# Side-chain swaps in a minibinder against ribosomal protein bL21

The target was large ribosomal subunit protein bL21 from Bacteria candidate phyla: MFAVVDMKGFQERVSEGQKIRIPRLKEETGAKVVFEQVLLLSKDSAVTVGTPTVAGASVEAKVLEHTRGDKIRVVKQRRRKRYRRVKGHRQEYTEIEIVKIAV

The starting design was a 74-residue minibinder: PSKWAEAVNKVYAETEGLSKKEMGEAYKKAYKKFKKEIDDPEELRKARTVMIYLLVAKGMPKDEAEEIIEAAAA

The site combined hydrophobic strand residues of the target (Phe2, Val4, Leu39, Leu40, Val47, Val49), polar strand residues (Asp6, Gln11, Arg13) and a loop spanning Gly50 to Pro52. Binder helix 1 lay along Val47, Val49 and the loop, while helix 3 covered most of the remainder.

All structures and outcomes were computed, and no binding was measured. Each mutant was built on, and compared with, the best design up to that point, called the working design.

## 1. V8F/N9W/Y12I/K46W

Adding V8F/N9W/Y12I/K46W to the binder was predicted to make binding much weaker. No reliable complex emerged. Binder Asn9 had hydrogen-bonded to the target's Gly50 backbone, and Lys46 had formed a salt bridge with target Asp6. Bulky, uncharged tryptophan probably suited neither role, although no swap was tested alone.

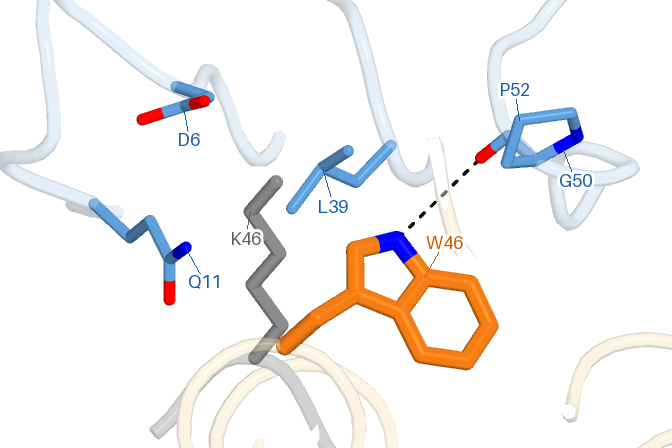
K46W near target Asp6, Gln11 and Leu39, with the old side chain gray, the new one orange and target residues blue. Here and below, any dashes link polar atoms that lie close in one sampled model; the text counts only contacts that most of the models share.

## 2. A5S/L54F

Introduced into the binder, A5S/L54F gave a lower computed affinity. Ser5 still touched target Pro52, while Phe54 kept target Leu40 but exchanged Val49 for Val47. Binder Tyr12 lost both valines, suggesting that the new ring crowded it away.

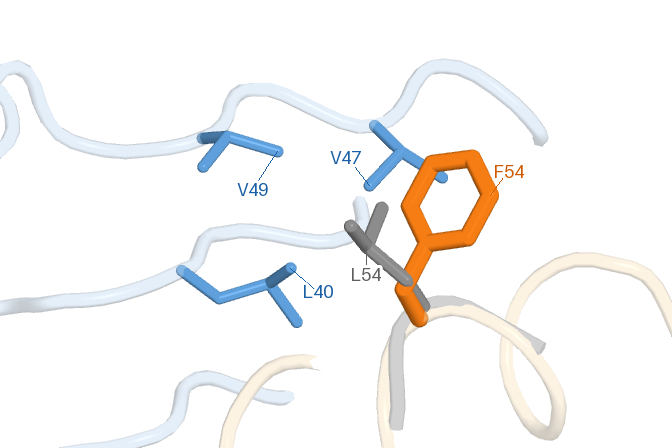
L54F beside target Leu40, Val47 and Val49.

## 3. E42K/V50Q

E42K/V50Q appeared highly detrimental to modelled binding. Lys42 removed a like charge near target Asp6 but gave up a hydrogen bond to target Gln11. Gln50 bonded to the target's Leu39 backbone and lost Leu40. Burying an amide among leucines may have cost more than the new bond returned.

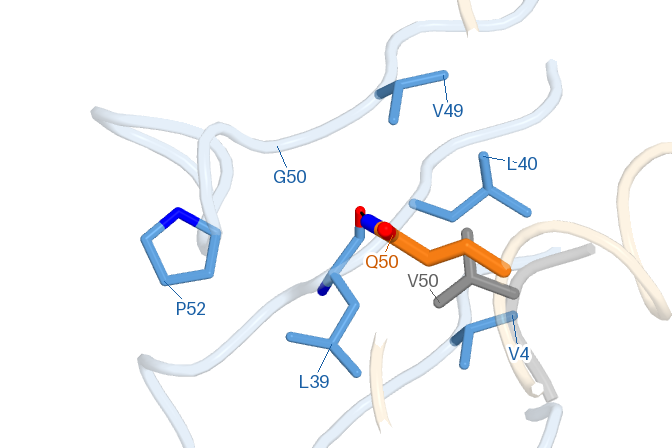
V50Q with target Leu39, Leu40 and Val49.

## 4. W4F/Y12L/T49L/A57P

The expected effect of W4F/Y12L/T49L/A57P on affinity was severely detrimental. The binder could not be placed with confidence. All four original residues had touched the target, including Trp4 at Leu39 and Pro52, and Ala57 at Phe2. Proline, lacking a backbone amide hydrogen, may also have distorted helix 3.

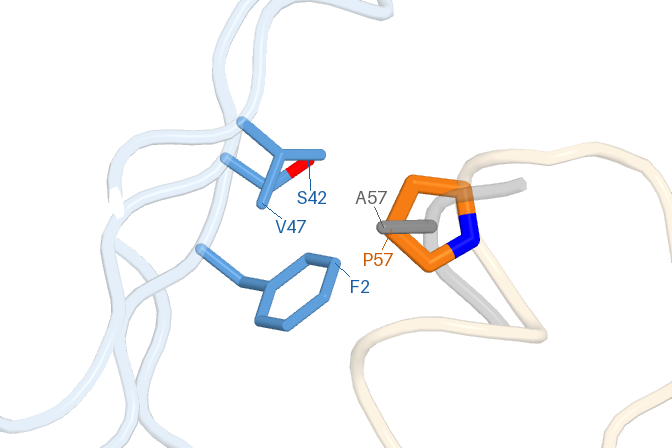
A57P near target Phe2, Ser42 and Val47.

## 5. Y12A/E25K/I52T/E64A

With Y12A/E25K/I52T/E64A, predicted binding stayed about where it was, and the swaps were not kept. Of the replaced residues, only Tyr12 had steadily touched the target, at Val47 and Val49. Alanine reached neither, but binder Val8, Leu54 and Ala57 gained contacts with these valines, perhaps compensating.

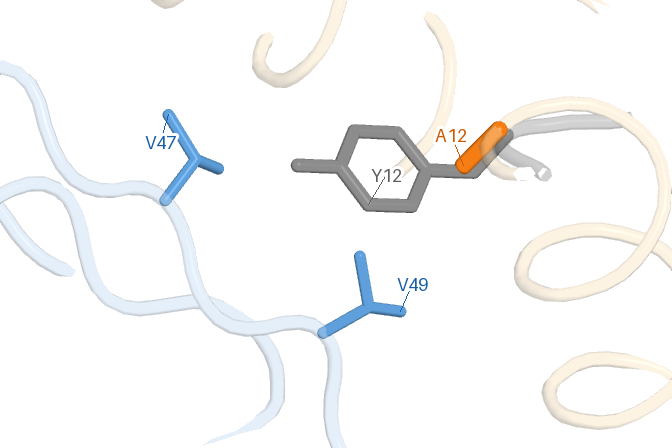
Y12A opposite target Val47 and Val49.

## 6. N9D/Y53M

Adding N9D/Y53M was expected to weaken binding greatly. The binder settled in a different orientation. Asp9 left target Val49 and Gly50 for Phe2 and a salt bridge with Arg13, while Met53 lay against target Leu39 and Leu40. The tyrosine, which had covered target Phe2, Val4 and Arg13, may have helped fix the original arrangement.

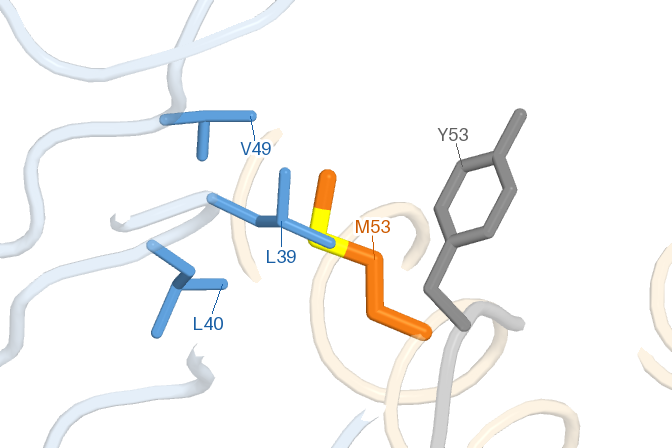
Y53M near target Leu39, Leu40 and Val49, with the old binder laid onto the new pose.

## 7. Y12F/R45K/K46L/Y53I

Once introduced, Y12F/R45K/K46L/Y53I left the predicted affinity badly compromised. The binding mode was uncertain. Leucine could not reproduce the charge pairing of binder Lys46 with target Asp6, nor isoleucine the flat face of Tyr53, and these losses plausibly outweighed the two conservative swaps.

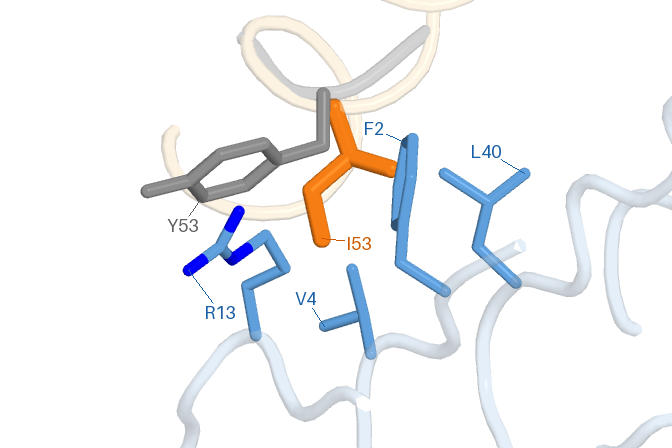
Y53I laid onto the earlier design's pose, near target Phe2, Val4 and Arg13.

## 8. Y12F/Y53L

In the prediction, Y12F/Y53L appeared very harmful to binding. No dependable interface was found. Since binder position 12 had tolerated alanine in mutant 5, the likelier cause was removal of the Tyr53 ring from target Phe2, Val4 and Arg13.

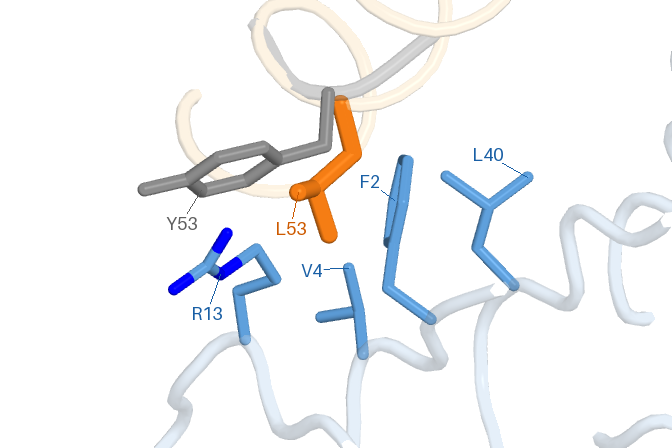
Y53L laid onto the earlier design's pose, beside target Phe2, Val4 and Arg13.

## 9. V8I/R45K/K46A/Y53L

The computed effect of V8I/R45K/K46A/Y53L on affinity was a large loss. The complex was again unresolved. Binder Val8 and Arg45 had only grazed the target, so the missing Lys46 salt bridge and Tyr53 ring seemed the better explanation.

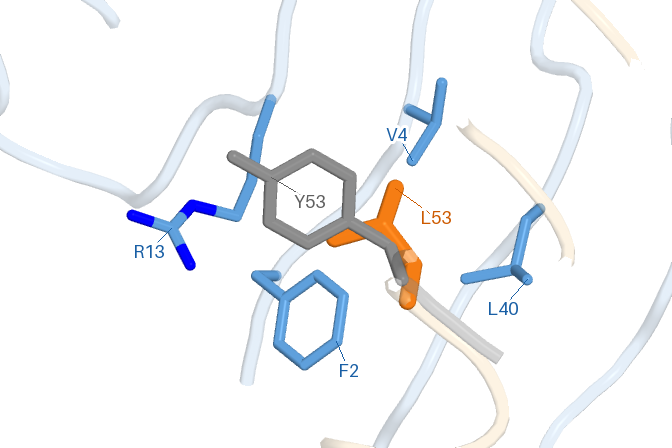
Y53L with target Phe2, Val4, Arg13 and Leu40.

## 10. S2A/K28R/P41E/L54V

For S2A/K28R/P41E/L54V, predicted binding got better, and this mutant became the working design. Ala2 stayed against target Pro52, while Arg28 and Glu41 made no lasting target contact. The shorter Val54 kept target Leu40 but released Val49, which binder Val8 now engaged. A smaller side chain may have let helix 1 sit closer, though the other swaps could have contributed.

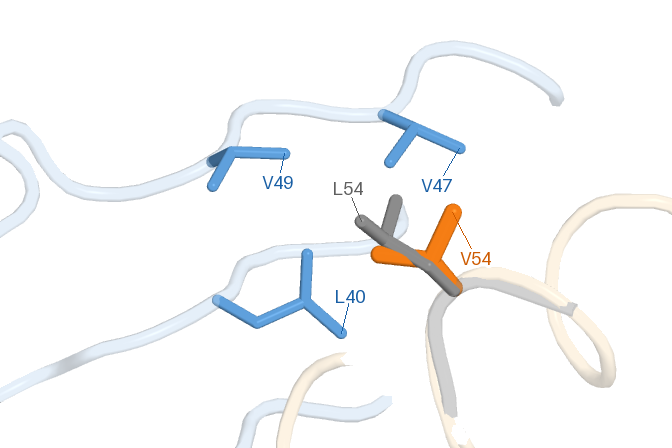
L54V beside target Leu40, Val47 and Val49.

## 11. Y53S/V54L

Adding Y53S/V54L was predicted to make binding weaker. Ser53 retained target Phe2 but lost Val4 and Arg13, and binder Lys62 came near the like charge of Arg13. The restored Leu54 regained target Val49 as binder Val8 lost it. Either swap could have been responsible.

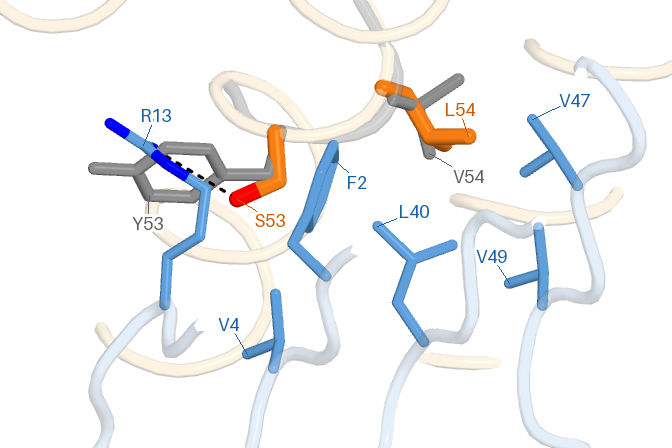
Y53S/V54L with target Phe2, Val4, Arg13, Leu40 and Val49.

## 12. A5D/V50E

Introduced together, A5D/V50E gave a sharply reduced modelled affinity. The binder found no convincing placement. Its Ala5 and Val50 had rested on target Pro52 and Leu39, respectively, nonpolar surfaces that probably could not repay the cost of stripping water from carboxylates.

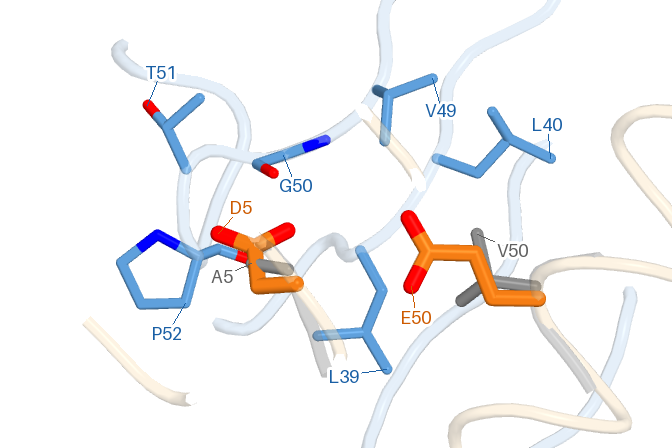
A5D/V50E laid onto the earlier design's pose, near target Leu39, Leu40 and Pro52.

## 13. A2V/V50L

A2V/V50L appeared strongly detrimental to predicted binding. Val2 still met target Pro52, and Leu50 reached target Leu40 as well as Leu39. Binder Lys46 lost Leu39, hinting at crowding, but binder Arg45 gained a hydrogen bond to the target's Gly9 backbone. The contacts did not explain so large a decline.

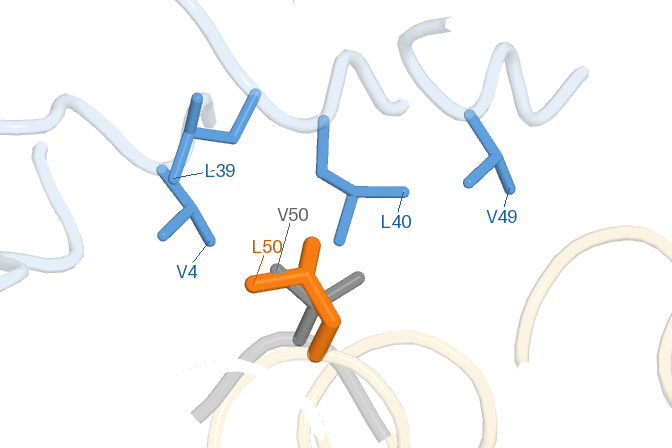
V50L among target Val4, Leu39, Leu40 and Val49.

## 14. N9S/V54A

The expected effect of N9S/V54A on affinity was detrimental. Ser9 lost the hydrogen bond to the target's Gly50 backbone and only brushed Val49, while Ala54 scarcely reached target Leu40. Both side chains were probably too short.

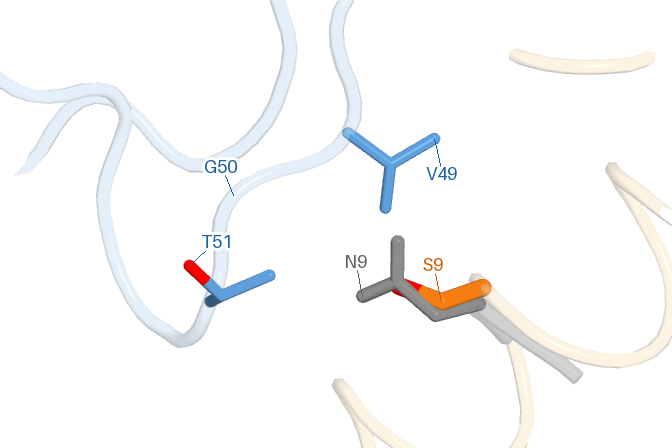
N9S beside target Val49, Gly50 and Thr51.

## 15. P1S/A5S

When it came to P1S/A5S, modelled binding improved, and both swaps joined the working design. Binder position 1 had no stable target contact before or after, and Ser5 touched target Pro52 as alanine had. These contacts left the gain unexplained, but the result pointed to L54F as the liability in mutant 2.

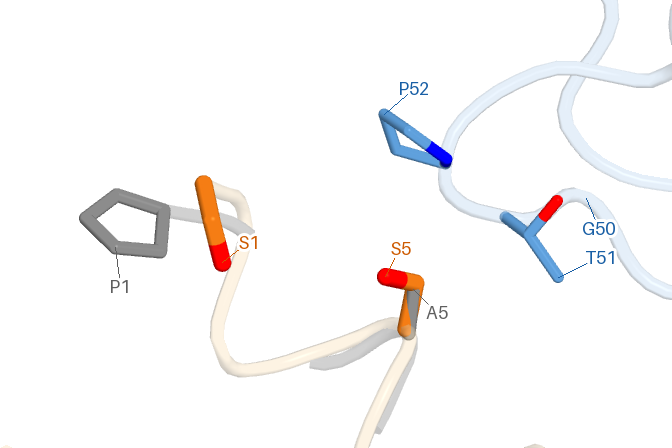
P1S/A5S with target Gly50, Thr51 and Pro52.

## 16. N9W/R45L/Y53I/A57N

Adding N9W/R45L/Y53I/A57N was expected to make binding far weaker. No trustworthy complex was obtained. The swaps removed the Tyr53 ring and the side chains that had hydrogen-bonded to target Gly50 (Asn9) and Gln11 (Arg45), and made position 57 polar beside target Phe2. Their effects could not be separated.

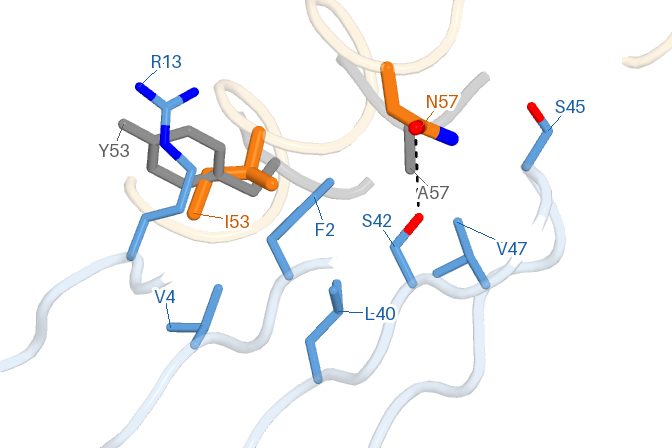
Y53I/A57N near target Phe2, Val4, Arg13 and Ser42.

## 17. S5L/K46N/Y53M/A57L

Introduced into the working design, S5L/K46N/Y53M/A57L gave a much poorer computed affinity. The binder's position was undetermined. Losing Lys46 and Tyr53 together echoed mutants 7 and 9, and the leucines may also have crowded target Pro52 and Phe2.

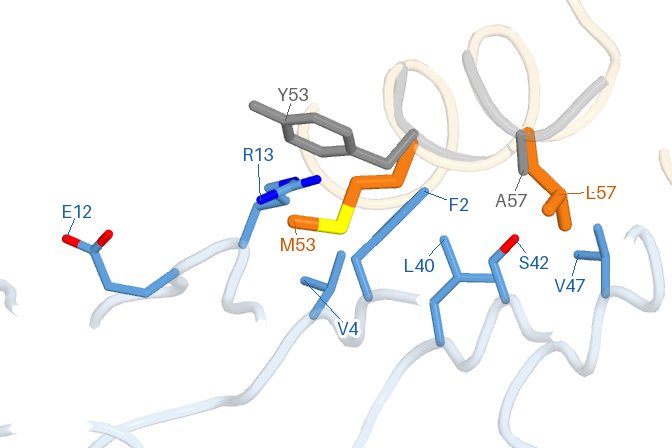
Y53M/A57L laid onto the earlier design's pose, near target Phe2, Val4 and Arg13.

## 18. W4M/Y53Q

W4M/Y53Q appeared very damaging to modelled binding. Gln53 preserved the tyrosine's contacts and added a hydrogen bond to target Arg13. Met4, however, lost target Leu39 and Pro52, which also slipped from binder Lys46 and Ala2, respectively. The broad tryptophan ring may have braced this end of the interface, although glutamine could also have been a poor substitute for tyrosine.

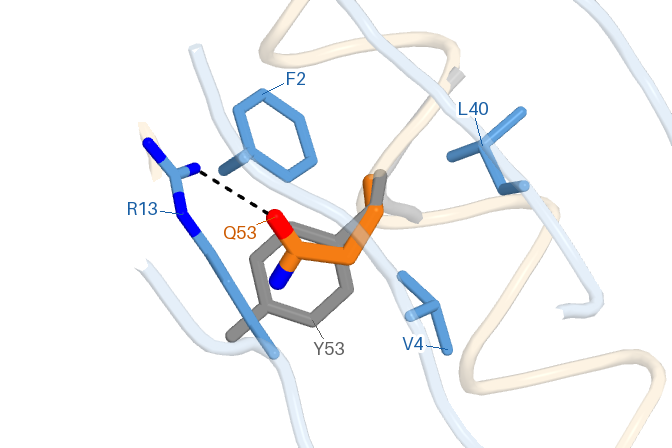
Y53Q with target Phe2, Val4 and Arg13.

## 19. Y12L/A57S

Essentially no effect on affinity was expected from Y12L/A57S, and it was not carried forward. Leu12 kept target Val47 and Val49 but lost the tyrosine's hydrogen bond to the Val47 backbone. Ser57 retained target Phe2, reached Val47 and hydrogen-bonded to Ser42, while binder Arg45 lost its bond to target Gln11. Gains and losses apparently balanced.

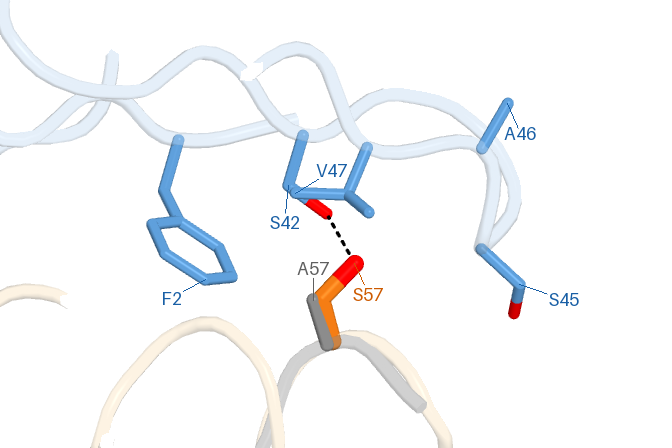
A57S beside target Phe2, Ser42 and Val47.

## The final design and the preferences of the site

The best design was mutant 15, which carried P1S/S2A/A5S/K28R/P41E/L54V and was predicted to bind better than the starting design: SAKWSEAVNKVYAETEGLSKKEMGEAYRKAYKKFKKEIDDEEELRKARTVMIYVLVAKGMPKDEAEEIIEAAAA

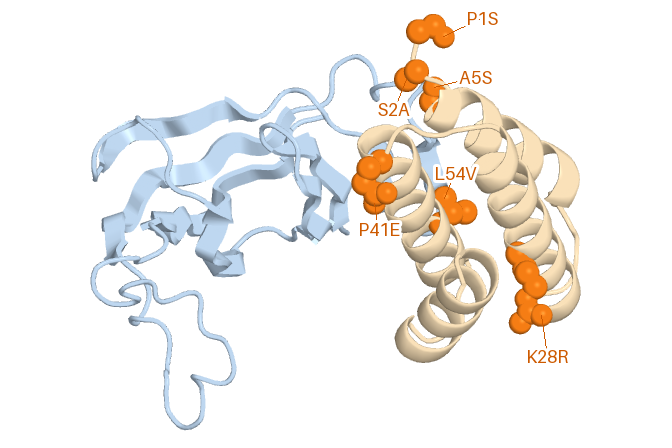
The final complex, with the target pale blue, the binder pale orange and side chains that differ from the start as orange spheres.

Because swaps always came in groups, preferences at single positions remained inferences. On binder helix 3, the predictions favored Tyr53 across target Phe2, Val4 and Arg13, and a positive Lys46 paired with target Asp6; every mutant replacing either fared worse. They favored compact hydrophobic valines at binder positions 50 and 54, against target Leu39 and Leu40, and a small alanine or serine at 57.

On helix 1, they favored Trp4 over target Leu39 and Pro52, a small residue at 5, and Asn9 bonded to the target's Gly50 backbone, whereas position 12 was permissive. They disfavored polar, charged or larger residues at binder position 50, phenylalanine or alanine at 54, and proline or added bulk at 57, even where a swap brought new contacts.